# Reading a nanobody interface through its replacements

The target was a SnoaL-like domain-containing protein.

Target sequence: MSAASSETEQSRAIVEAMFAAANNGDVEGVLSFLADDVTVIEPLFMPFGKTYHGKDEFLGLAQVLPKYLDVSSITVHHTIADGDRVAACVGITDVAAGKLTQFIEQFTIKDGKIVENRVFYHDAGSLIDMPKVV

Starting nanobody, numbered sequentially along the chain: QVQLVESGGGLVQAGGSLRLSCAASGLTFSKYSMGWFRQAPGKEREFVAAIFTGGYPYYADSVKGRFTISRDNSKNTQYLQMNSLKPEDTAVYYCAADKGWGLGIADFVQYWGQGTQVTVSS

A model of the two together, with the target as the first chain:
Amino acid sequence: MSAASSETEQSRAIVEAMFAAANNGDVEGVLSFLADDVTVIEPLFMPFGKTYHGKDEFLGLAQVLPKYLDVSSITVHHTIADGDRVAACVGITDVAAGKLTQFIEQFTIKDGKIVENRVFYHDAGSLIDMPKVV
Amino acid sequence: QVQLVESGGGLVQAGGSLRLSCAASGLTFSKYSMGWFRQAPGKEREFVAAIFTGGYPYYADSVKGRFTISRDNSKNTQYLQMNSLKPEDTAVYYCAADKGWGLGIADFVQYWGQGTQVTVSS
Repeated sequence: MSAASSETEQSRAIVEAMFAAANNGDVEGVLSFLADDVTVIEPLFMPFGKTYHGKDEFLGLAQVLPKYLDVSSITVHHTIADGDRVAACVGITDVAAGKLTQFIEQFTIKDGKIVENRVFYHDAGSLIDMPKVV
Repeated sequence: QVQLVESGGGLVQAGGSLRLSCAASGLTFSKYSMGWFRQAPGKEREFVAAIFTGGYPYYADSVKGRFTISRDNSKNTQYLQMNSLKPEDTAVYYCAADKGWGLGIADFVQYWGQGTQVTVSS
């Protein structure tokens, strides 16, 4: 097995473990996979849309997110990984609509930690029309 | 049967300090995130601080640098050290516990204490 193949599987495993922690409501477990200087990028058209820097700002997102998206409902359909990059195809329940919405989360891994997470929504639905909260 | 019991509230001069405690029973304390909310008269209950299962803290901006949250799993108790108190900190302070992602939003908090009054005089 090549070094590149091993890095790919390590990157994939980190992201899958982070989603398992999130699904179990394990906030501190999720934090353990994040770099201290992590960047989390949510699209500006969402009520919580902005770029979040570091663990404290990520926790600020996590404190408001359950109003819109049921984090415990996260379902990872599959992942695409290459070296230090992982894209996760994810479903989550839109709280207001009461139905599943789909999105891609792109991750960059460095030194065994997530340093960047960028979120791409397939359909933001009614969330686009909601007031900004950040 | 889950109970969260707050203590340590009272009257204090501006600039002073108080330490709140919340003793928990009827739950596996180490599996819960713990926190504090506060409610001033005529206002909605607002988030103050949280401490997650492994001891990582998170604070509302209005209290950062002045308040310190901690937990002692061996005593099933969390604490809020409140320093440099201001009149705008006057409120009933509520202990909160949640096993999932709901600790930042009052409507989603799983368990509440009955509250303890903190009054900060000018």

All structures and outcomes here are computed predictions, untested by experiment.

## Position 52 in CDR2

With Phe52Trp, the binder's predicted affinity for the target fell sharply. In the starting design, which served as the baseline, Phe52 lay against the target's Val27, Glu28 and Leu59. With tryptophan, the binder could no longer be placed reliably. The larger double ring may have been too bulky for that space, and phenylalanine stayed.

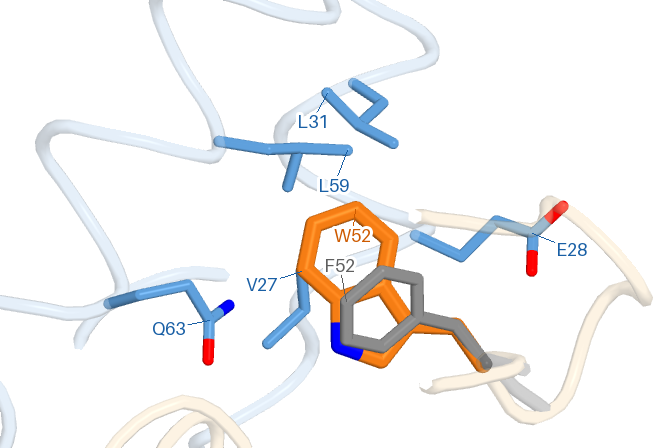
Phe52Trp laid onto the baseline pose, with the old side chain in gray, the new one in orange, and target residues including Val27, Glu28 and Leu59 in blue. In every panel, a dashed line is a polar contact in that particular model; the text counts only contacts that most of the models share.

## Position 104 in CDR3

Swapped into the baseline, Gly104Leu boosted predicted binding. Glycine had only grazed the target's Gln63, whereas leucine rested against Ala62 and Gln63 and made a backbone hydrogen bond to Gln63. Nearby, the binder's Tyr58 traded packing against Gln63 for a hydrogen bond to it, while its Trp101 and Ile105 lost touch with target Val71 and Lys67, respectively. Leucine probably covered helix surface that glycine left bare, and may also have made the loop less floppy. This variant became the baseline.

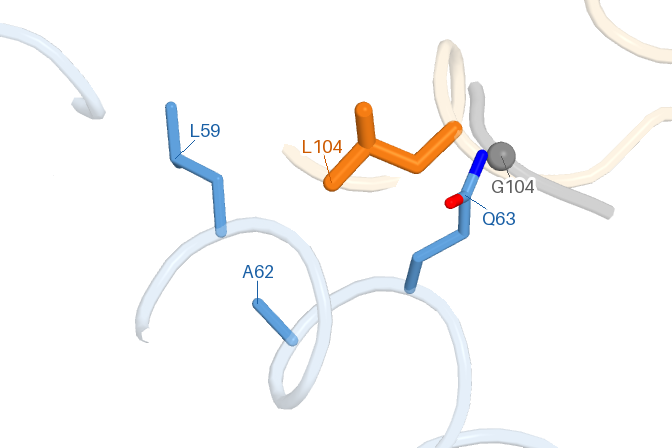
Gly104Leu beside the target's Leu59, Ala62 and Gln63.

The Leu104Pro variant was predicted to leave the binder far less able to bind. Leucine's contacts with target Ala62 and Gln63 gave way to an uncertain pose. Proline restricts the backbone and has no amide hydrogen to donate, either of which could have upset this loop. Leucine was kept.

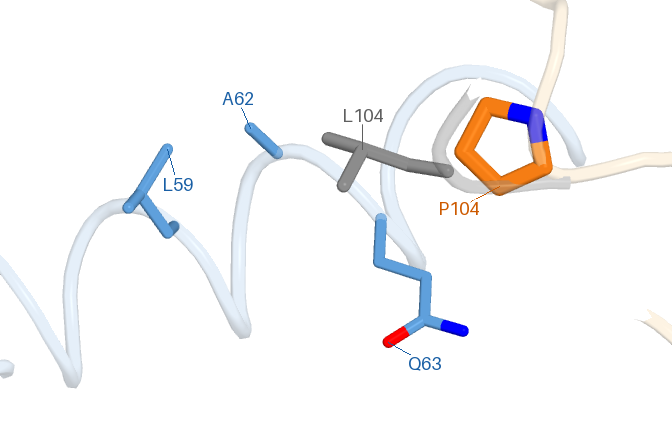
Leu104Pro beside the target's Leu59, Ala62 and Gln63.

## The CDR2 backbone and the CDR3 loop

With Gly54Asp in CDR2, modelled affinity dropped steeply, and the replacement was discarded. The backbone of Gly54 had hydrogen-bonded to target Glu28, but aspartate found no lasting contact. Glu28 bonded to the binder's Ser33 and Thr53 instead. Meanwhile, binder Tyr56 lost target Leu31, and binder Trp101 lost both target Phe58 and its hydrogen bond to the target's Ala22 backbone. A negative charge near Glu28, or the loss of glycine's flexibility, may have shifted the interface.

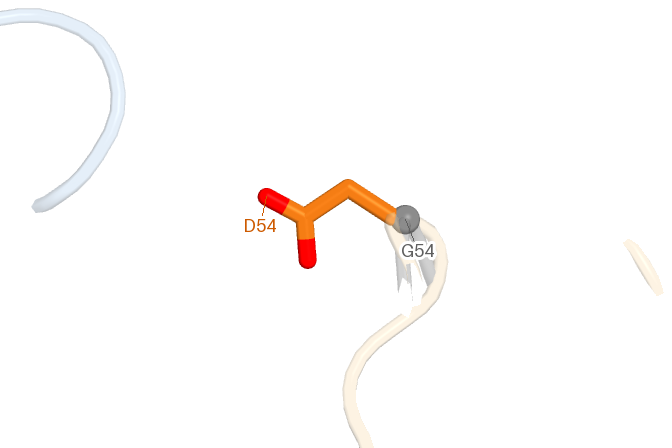
Gly54Asp with the old binder laid onto the new pose, and no target residue close enough to draw.

Introduced together, Leu104Arg and Phe108Gln severely impaired predicted binding. Leu104 had sat against target Ala62 and Gln63, and Phe108 against target Pro66. With both hydrophobic side chains made polar, no dependable binding mode emerged. The pair alone could not show which replacement was responsible, and neither was kept.

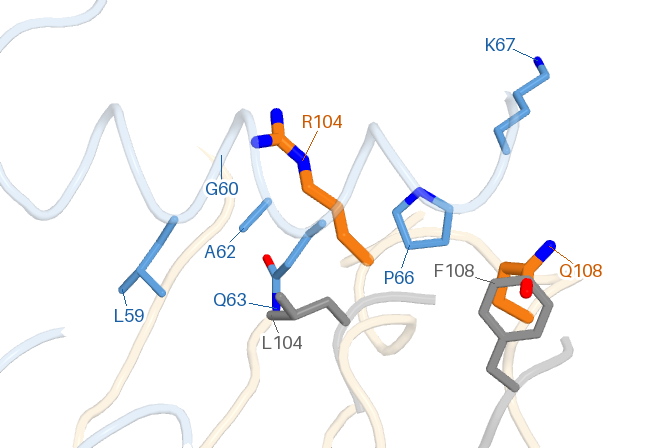
Leu104Arg and Phe108Gln with target residues including Ala62, Gln63, Pro66 and Lys67.

The Lys99Tyr variant, also in CDR3, was expected to bind much more weakly and was dropped. Lysine had just brushed target Gly25, and tyrosine made no consistent contact. Elsewhere, the binder's Trp101 lost its hydrogen bond to target Ala22 and its contact with Val30, while regaining Val71. Binder Tyr58 went from hydrogen bonding with target Gln63 to leaning on it, and binder Leu103 reached target Val27. The harm may have been indirect, through a reshaping of the loop around Trp101.

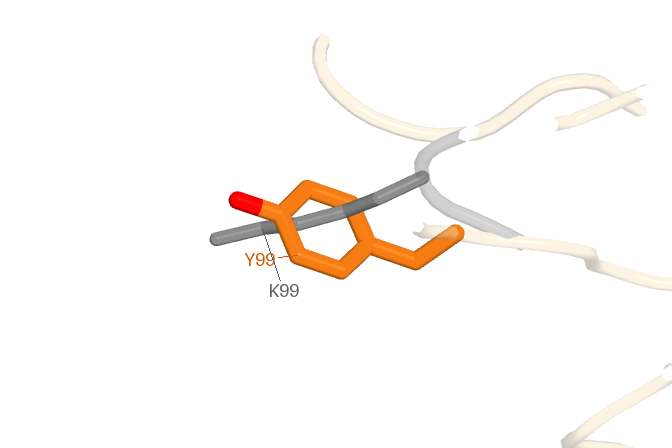
Lys99Tyr, with no target residue near enough to be shown.

With Leu104Asn, computed affinity fell a long way, so the baseline stood. Where leucine had lain along target Ala62 and Gln63, asparagine left the binder without a trustworthy pose. The two side chains are similar in size, which suggests that leucine's nonpolar character mattered as well as its bulk.

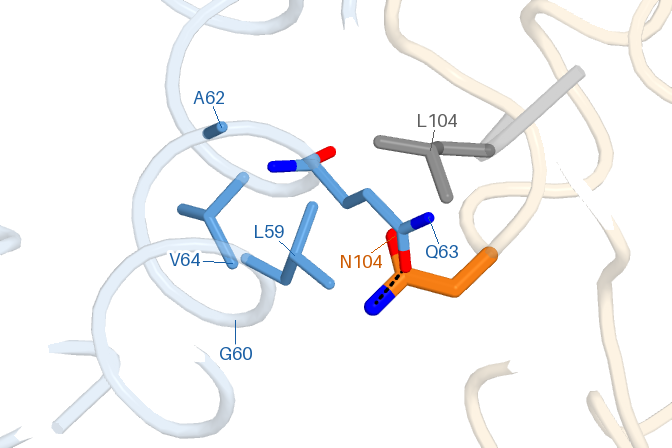
Leu104Asn with target residues including Leu59, Ala62 and Gln63.

## The rings at positions 52 and 58

Swapped in as a pair, Phe52Pro and Gly54Tyr greatly weakened modelled binding and were set aside. In the baseline, Phe52 touched target Val27 and Leu59, and the Gly54 backbone bonded to target Glu28. The variant could not be positioned with any certainty. Either adding a proline or removing a glycine could have distorted CDR2.

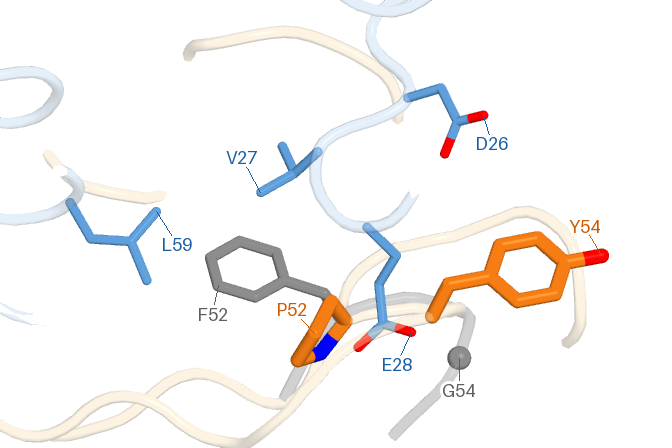
Phe52Pro and Gly54Tyr laid onto the baseline pose, near the target's Asp26, Val27, Glu28 and Leu59.

The Phe52Met variant was predicted to leave the binder less able to bind. Methionine held on to target Val27 but lost Leu59, and the binder's Phe108 came away from target Pro66. The penalty was milder than with tryptophan. A flexible hydrophobic chain apparently fitted here but filled the space less well than the phenyl ring, which stayed.

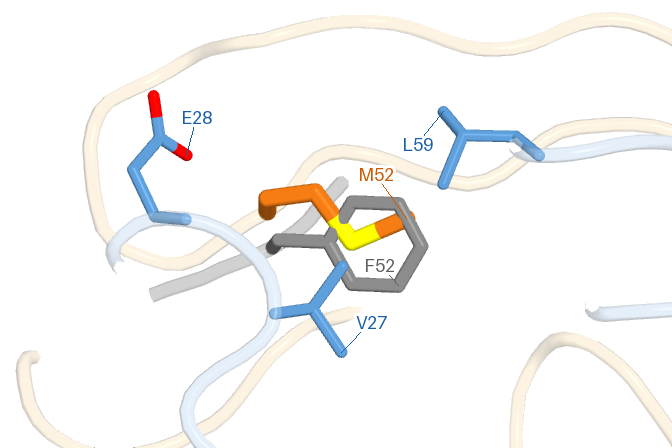
Phe52Met beside the target's Val27, Glu28 and Leu59.

With Tyr58Ala in CDR2, predicted affinity plunged. The tyrosine had rested on target Asp56 and Leu59 and hydrogen-bonded to Gln63 and the backbone of Gly60. Alanine, with neither ring nor hydroxyl, scarcely reached Leu59. Losing packing and hydrogen bonding together probably explained the result, and tyrosine was retained.

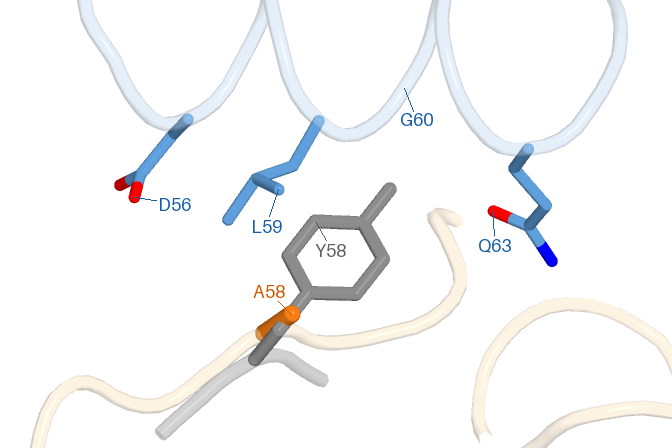
Tyr58Ala facing the target's Asp56, Leu59, Gly60 and Gln63.

## CDR3 from position 98 to 104

Placed in the baseline, Leu104Ser badly impaired computed binding and was not kept. Serine preserved the backbone hydrogen bond and the contact with target Gln63, but did not reach Ala62. The binder's Tyr58 settled against Gln63, losing its contact with target Asp56 and its hydrogen bonds to Gly60 and Gln63, while binder Trp101 regained target Val71. The backbone bond at 104 was evidently not enough, and leucine may also have helped hold other binder residues in place.

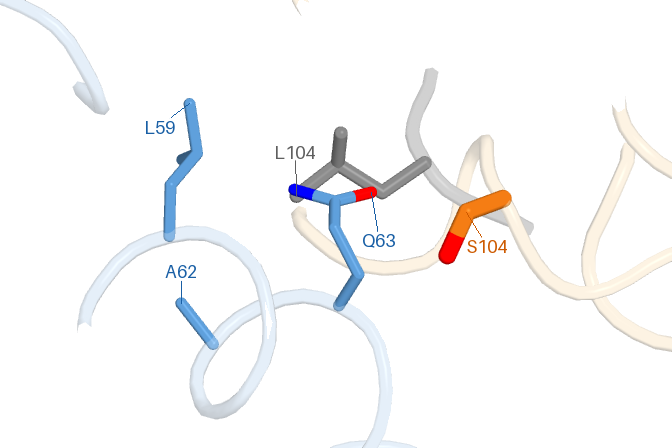
Leu104Ser beside the target's Leu59, Ala62 and Gln63.

The variant combining Asp98Gly and Leu103Ile was predicted to leave the binder better able to bind. Neither position touched the target consistently, before or after. The binder's Thr53 gained a hydrogen bond to target Glu28, but its Tyr58 lost the bond to target Gln63, and its Trp101 and Leu104 stopped packing against target Ala22 and Ala62, respectively. These contacts did not clearly explain the gain, and neither replacement could be credited alone. Both went into the new baseline.

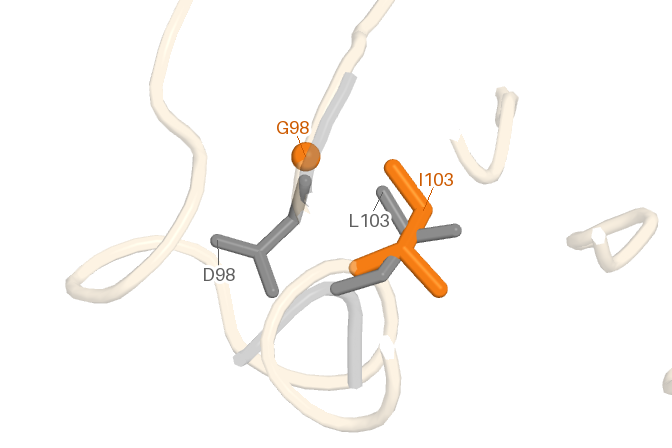
Asp98Gly and Leu103Ile, with no target residue close enough to appear.

## Around position 56 in CDR2

With Gly55Val and Tyr56Phe, modelled affinity fell, and neither was carried forward. Both positions kept their backbone hydrogen bonds to target Glu28, and phenylalanine still lay against Glu28, Leu31 and Leu59. What disappeared was tyrosine's hydrogen bond to target Asp56. The missing hydroxyl was a plausible cause, although valine could also have strained a backbone suited to glycine.

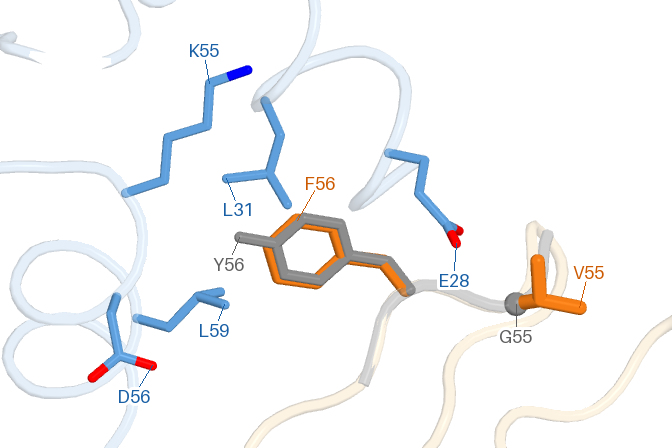
Gly55Val and Tyr56Phe with target residues including Glu28, Leu31, Asp56 and Leu59.

Swapped in together, Tyr56Pro and Tyr58Arg drastically reduced predicted binding. Between them, the tyrosines had covered target Glu28, Leu31, Asp56 and Leu59, with hydrogen bonds to Glu28, Asp56 and Gly60. The variant had no convincing pose, perhaps because so much aromatic surface was gone or because proline bent the loop. The baseline was unchanged.

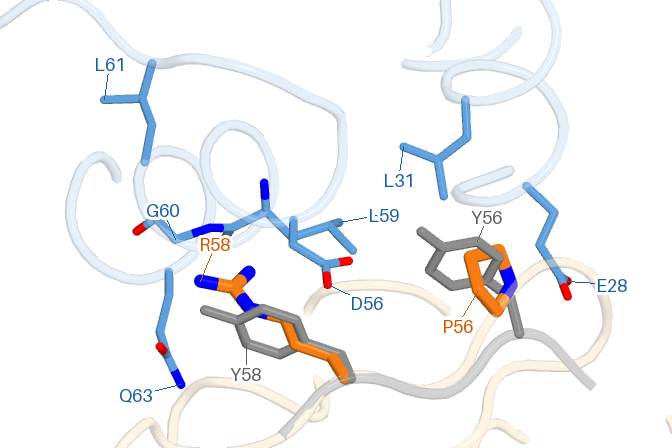
Tyr56Pro and Tyr58Arg laid onto the baseline pose, with target residues including Glu28, Leu31, Asp56, Leu59 and Gly60.

The Tyr56Lys variant was expected to be far less able to bind. Lysine kept the backbone bond to target Glu28 and the contacts with Glu28 and Leu31, and it formed a salt bridge with target Asp56. However, it lost target Leu59, which the binder's Trp101 now touched. An exposed charge pair competes with water, and this one apparently could not make up for a flat ring on a hydrophobic patch. Tyrosine stayed.

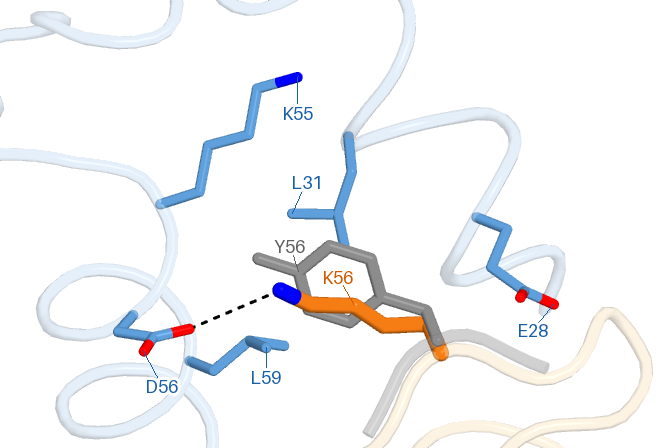
Tyr56Lys among the target's Glu28, Leu31, Lys55, Asp56 and Leu59.

## Along the target helix around Gln63

With Leu104Arg alone, predicted affinity fell sharply. Leucine had touched target Gln63 and bonded to it through the backbone, but arginine yielded no reliable arrangement and was rejected. Like asparagine and serine, it pointed to a poor fit for polar side chains here. It also suggested that arginine could have accounted for the earlier loss alongside Phe108Gln, though the baseline had since changed.

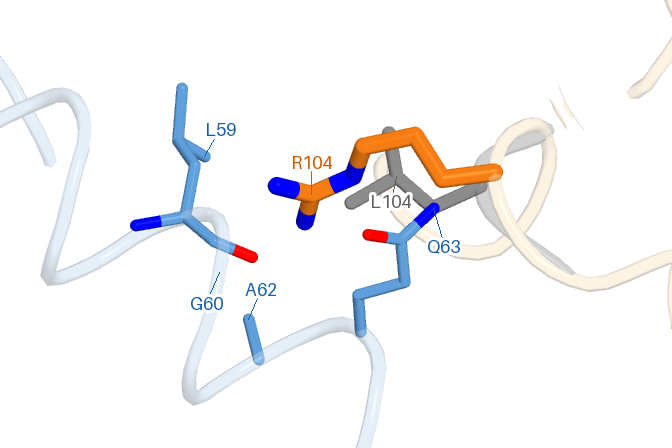
Leu104Arg laid onto the baseline pose, near the target's Leu59, Gly60, Ala62 and Gln63.

Swapped into CDR3, Ile105Tyr left computed binding about the same. Tyrosine kept isoleucine's contacts with target Gln63 and Pro66, reached Ala62 and hydrogen-bonded to its backbone. Binder Tyr58 recovered its bond to target Gln63 and binder Trp101 its packing against target Ala22, while binder Phe108 lost Pro66. The added contacts brought no clear benefit, so isoleucine remained.

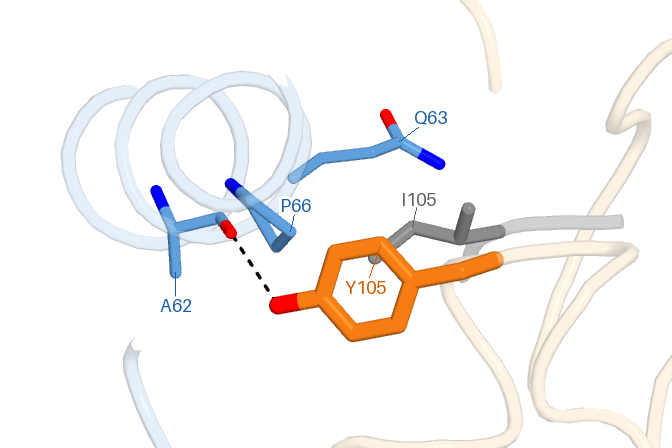
Ile105Tyr beside the target's Ala62, Gln63 and Pro66.

The Tyr58Ile variant in CDR2 was predicted to bind much less well and was not adopted. Isoleucine still touched target Leu59, but lost Asp56 and the hydrogen bond to the Gly60 backbone. Taken with alanine, this implied that hydrophobicity was insufficient without tyrosine's reach, ring or hydroxyl.

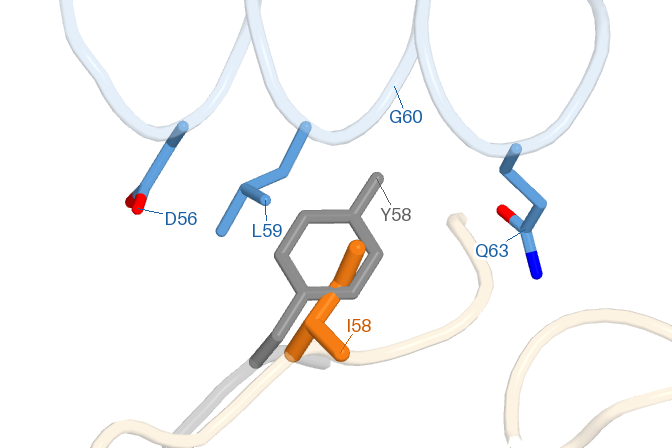
Tyr58Ile facing the target's Asp56, Leu59, Gly60 and Gln63.

## The interface as a whole

The best design carried Asp98Gly, Leu103Ile and Gly104Leu, and was predicted to bind far better than the starting nanobody, with a confidently modelled interface.

Final sequence: QVQLVESGGGLVQAGGSLRLSCAASGLTFSKYSMGWFRQAPGKEREFVAAIFTGGYPYYADSVKGRFTISRDNSKNTQYLQMNSLKPEDTAVYYCAAGKGWGILIADFVQYWGQGTQVTVSS

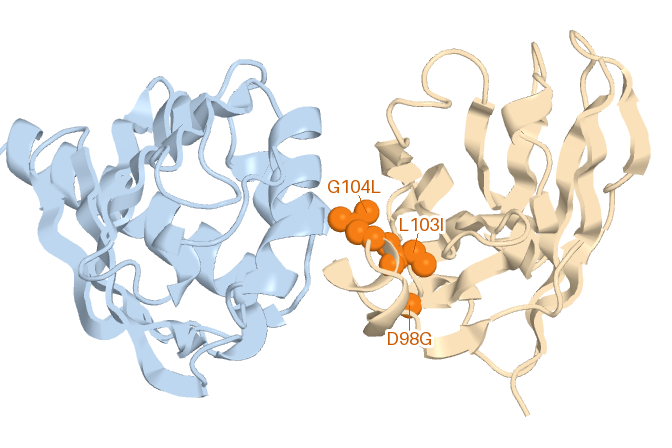
The final complex, with the target in pale blue, the binder in pale orange and the side chains that differ from the start as orange spheres.

On this mostly helical site, the predictions favored aromatic side chains in CDR2 gathered around target Leu59. That meant phenylalanine at binder position 52, and tyrosines at 56 and 58 that also hydrogen-bonded to target Asp56 and the Gly60 backbone, respectively. The binder's Thr53 and the backbone of residues 54 to 56 held target Glu28, and no variant that replaced Gly54 or Gly55 did as well as its baseline. Framework Lys64 added a salt bridge to target Asp56, though its value was never tested.

In CDR3, Trp101 was never replaced either, but it lay among target Gly25, Val27, Val30, Phe58 and Ala62, and variants seen to lose its hydrogen bond to Ala22 fared much worse. Binder position 104 favored leucine against target Gln63, while 105 accepted isoleucine or tyrosine beside target Pro66. Gly98 and Ile103 were favored as a pair, despite making no steady contact.

The predictions argued against proline or polar side chains at binder position 104, tryptophan or methionine at 52, aspartate at 54, tyrosine at 99, and giving up the tyrosine at 56 or 58, even in exchange for a salt bridge.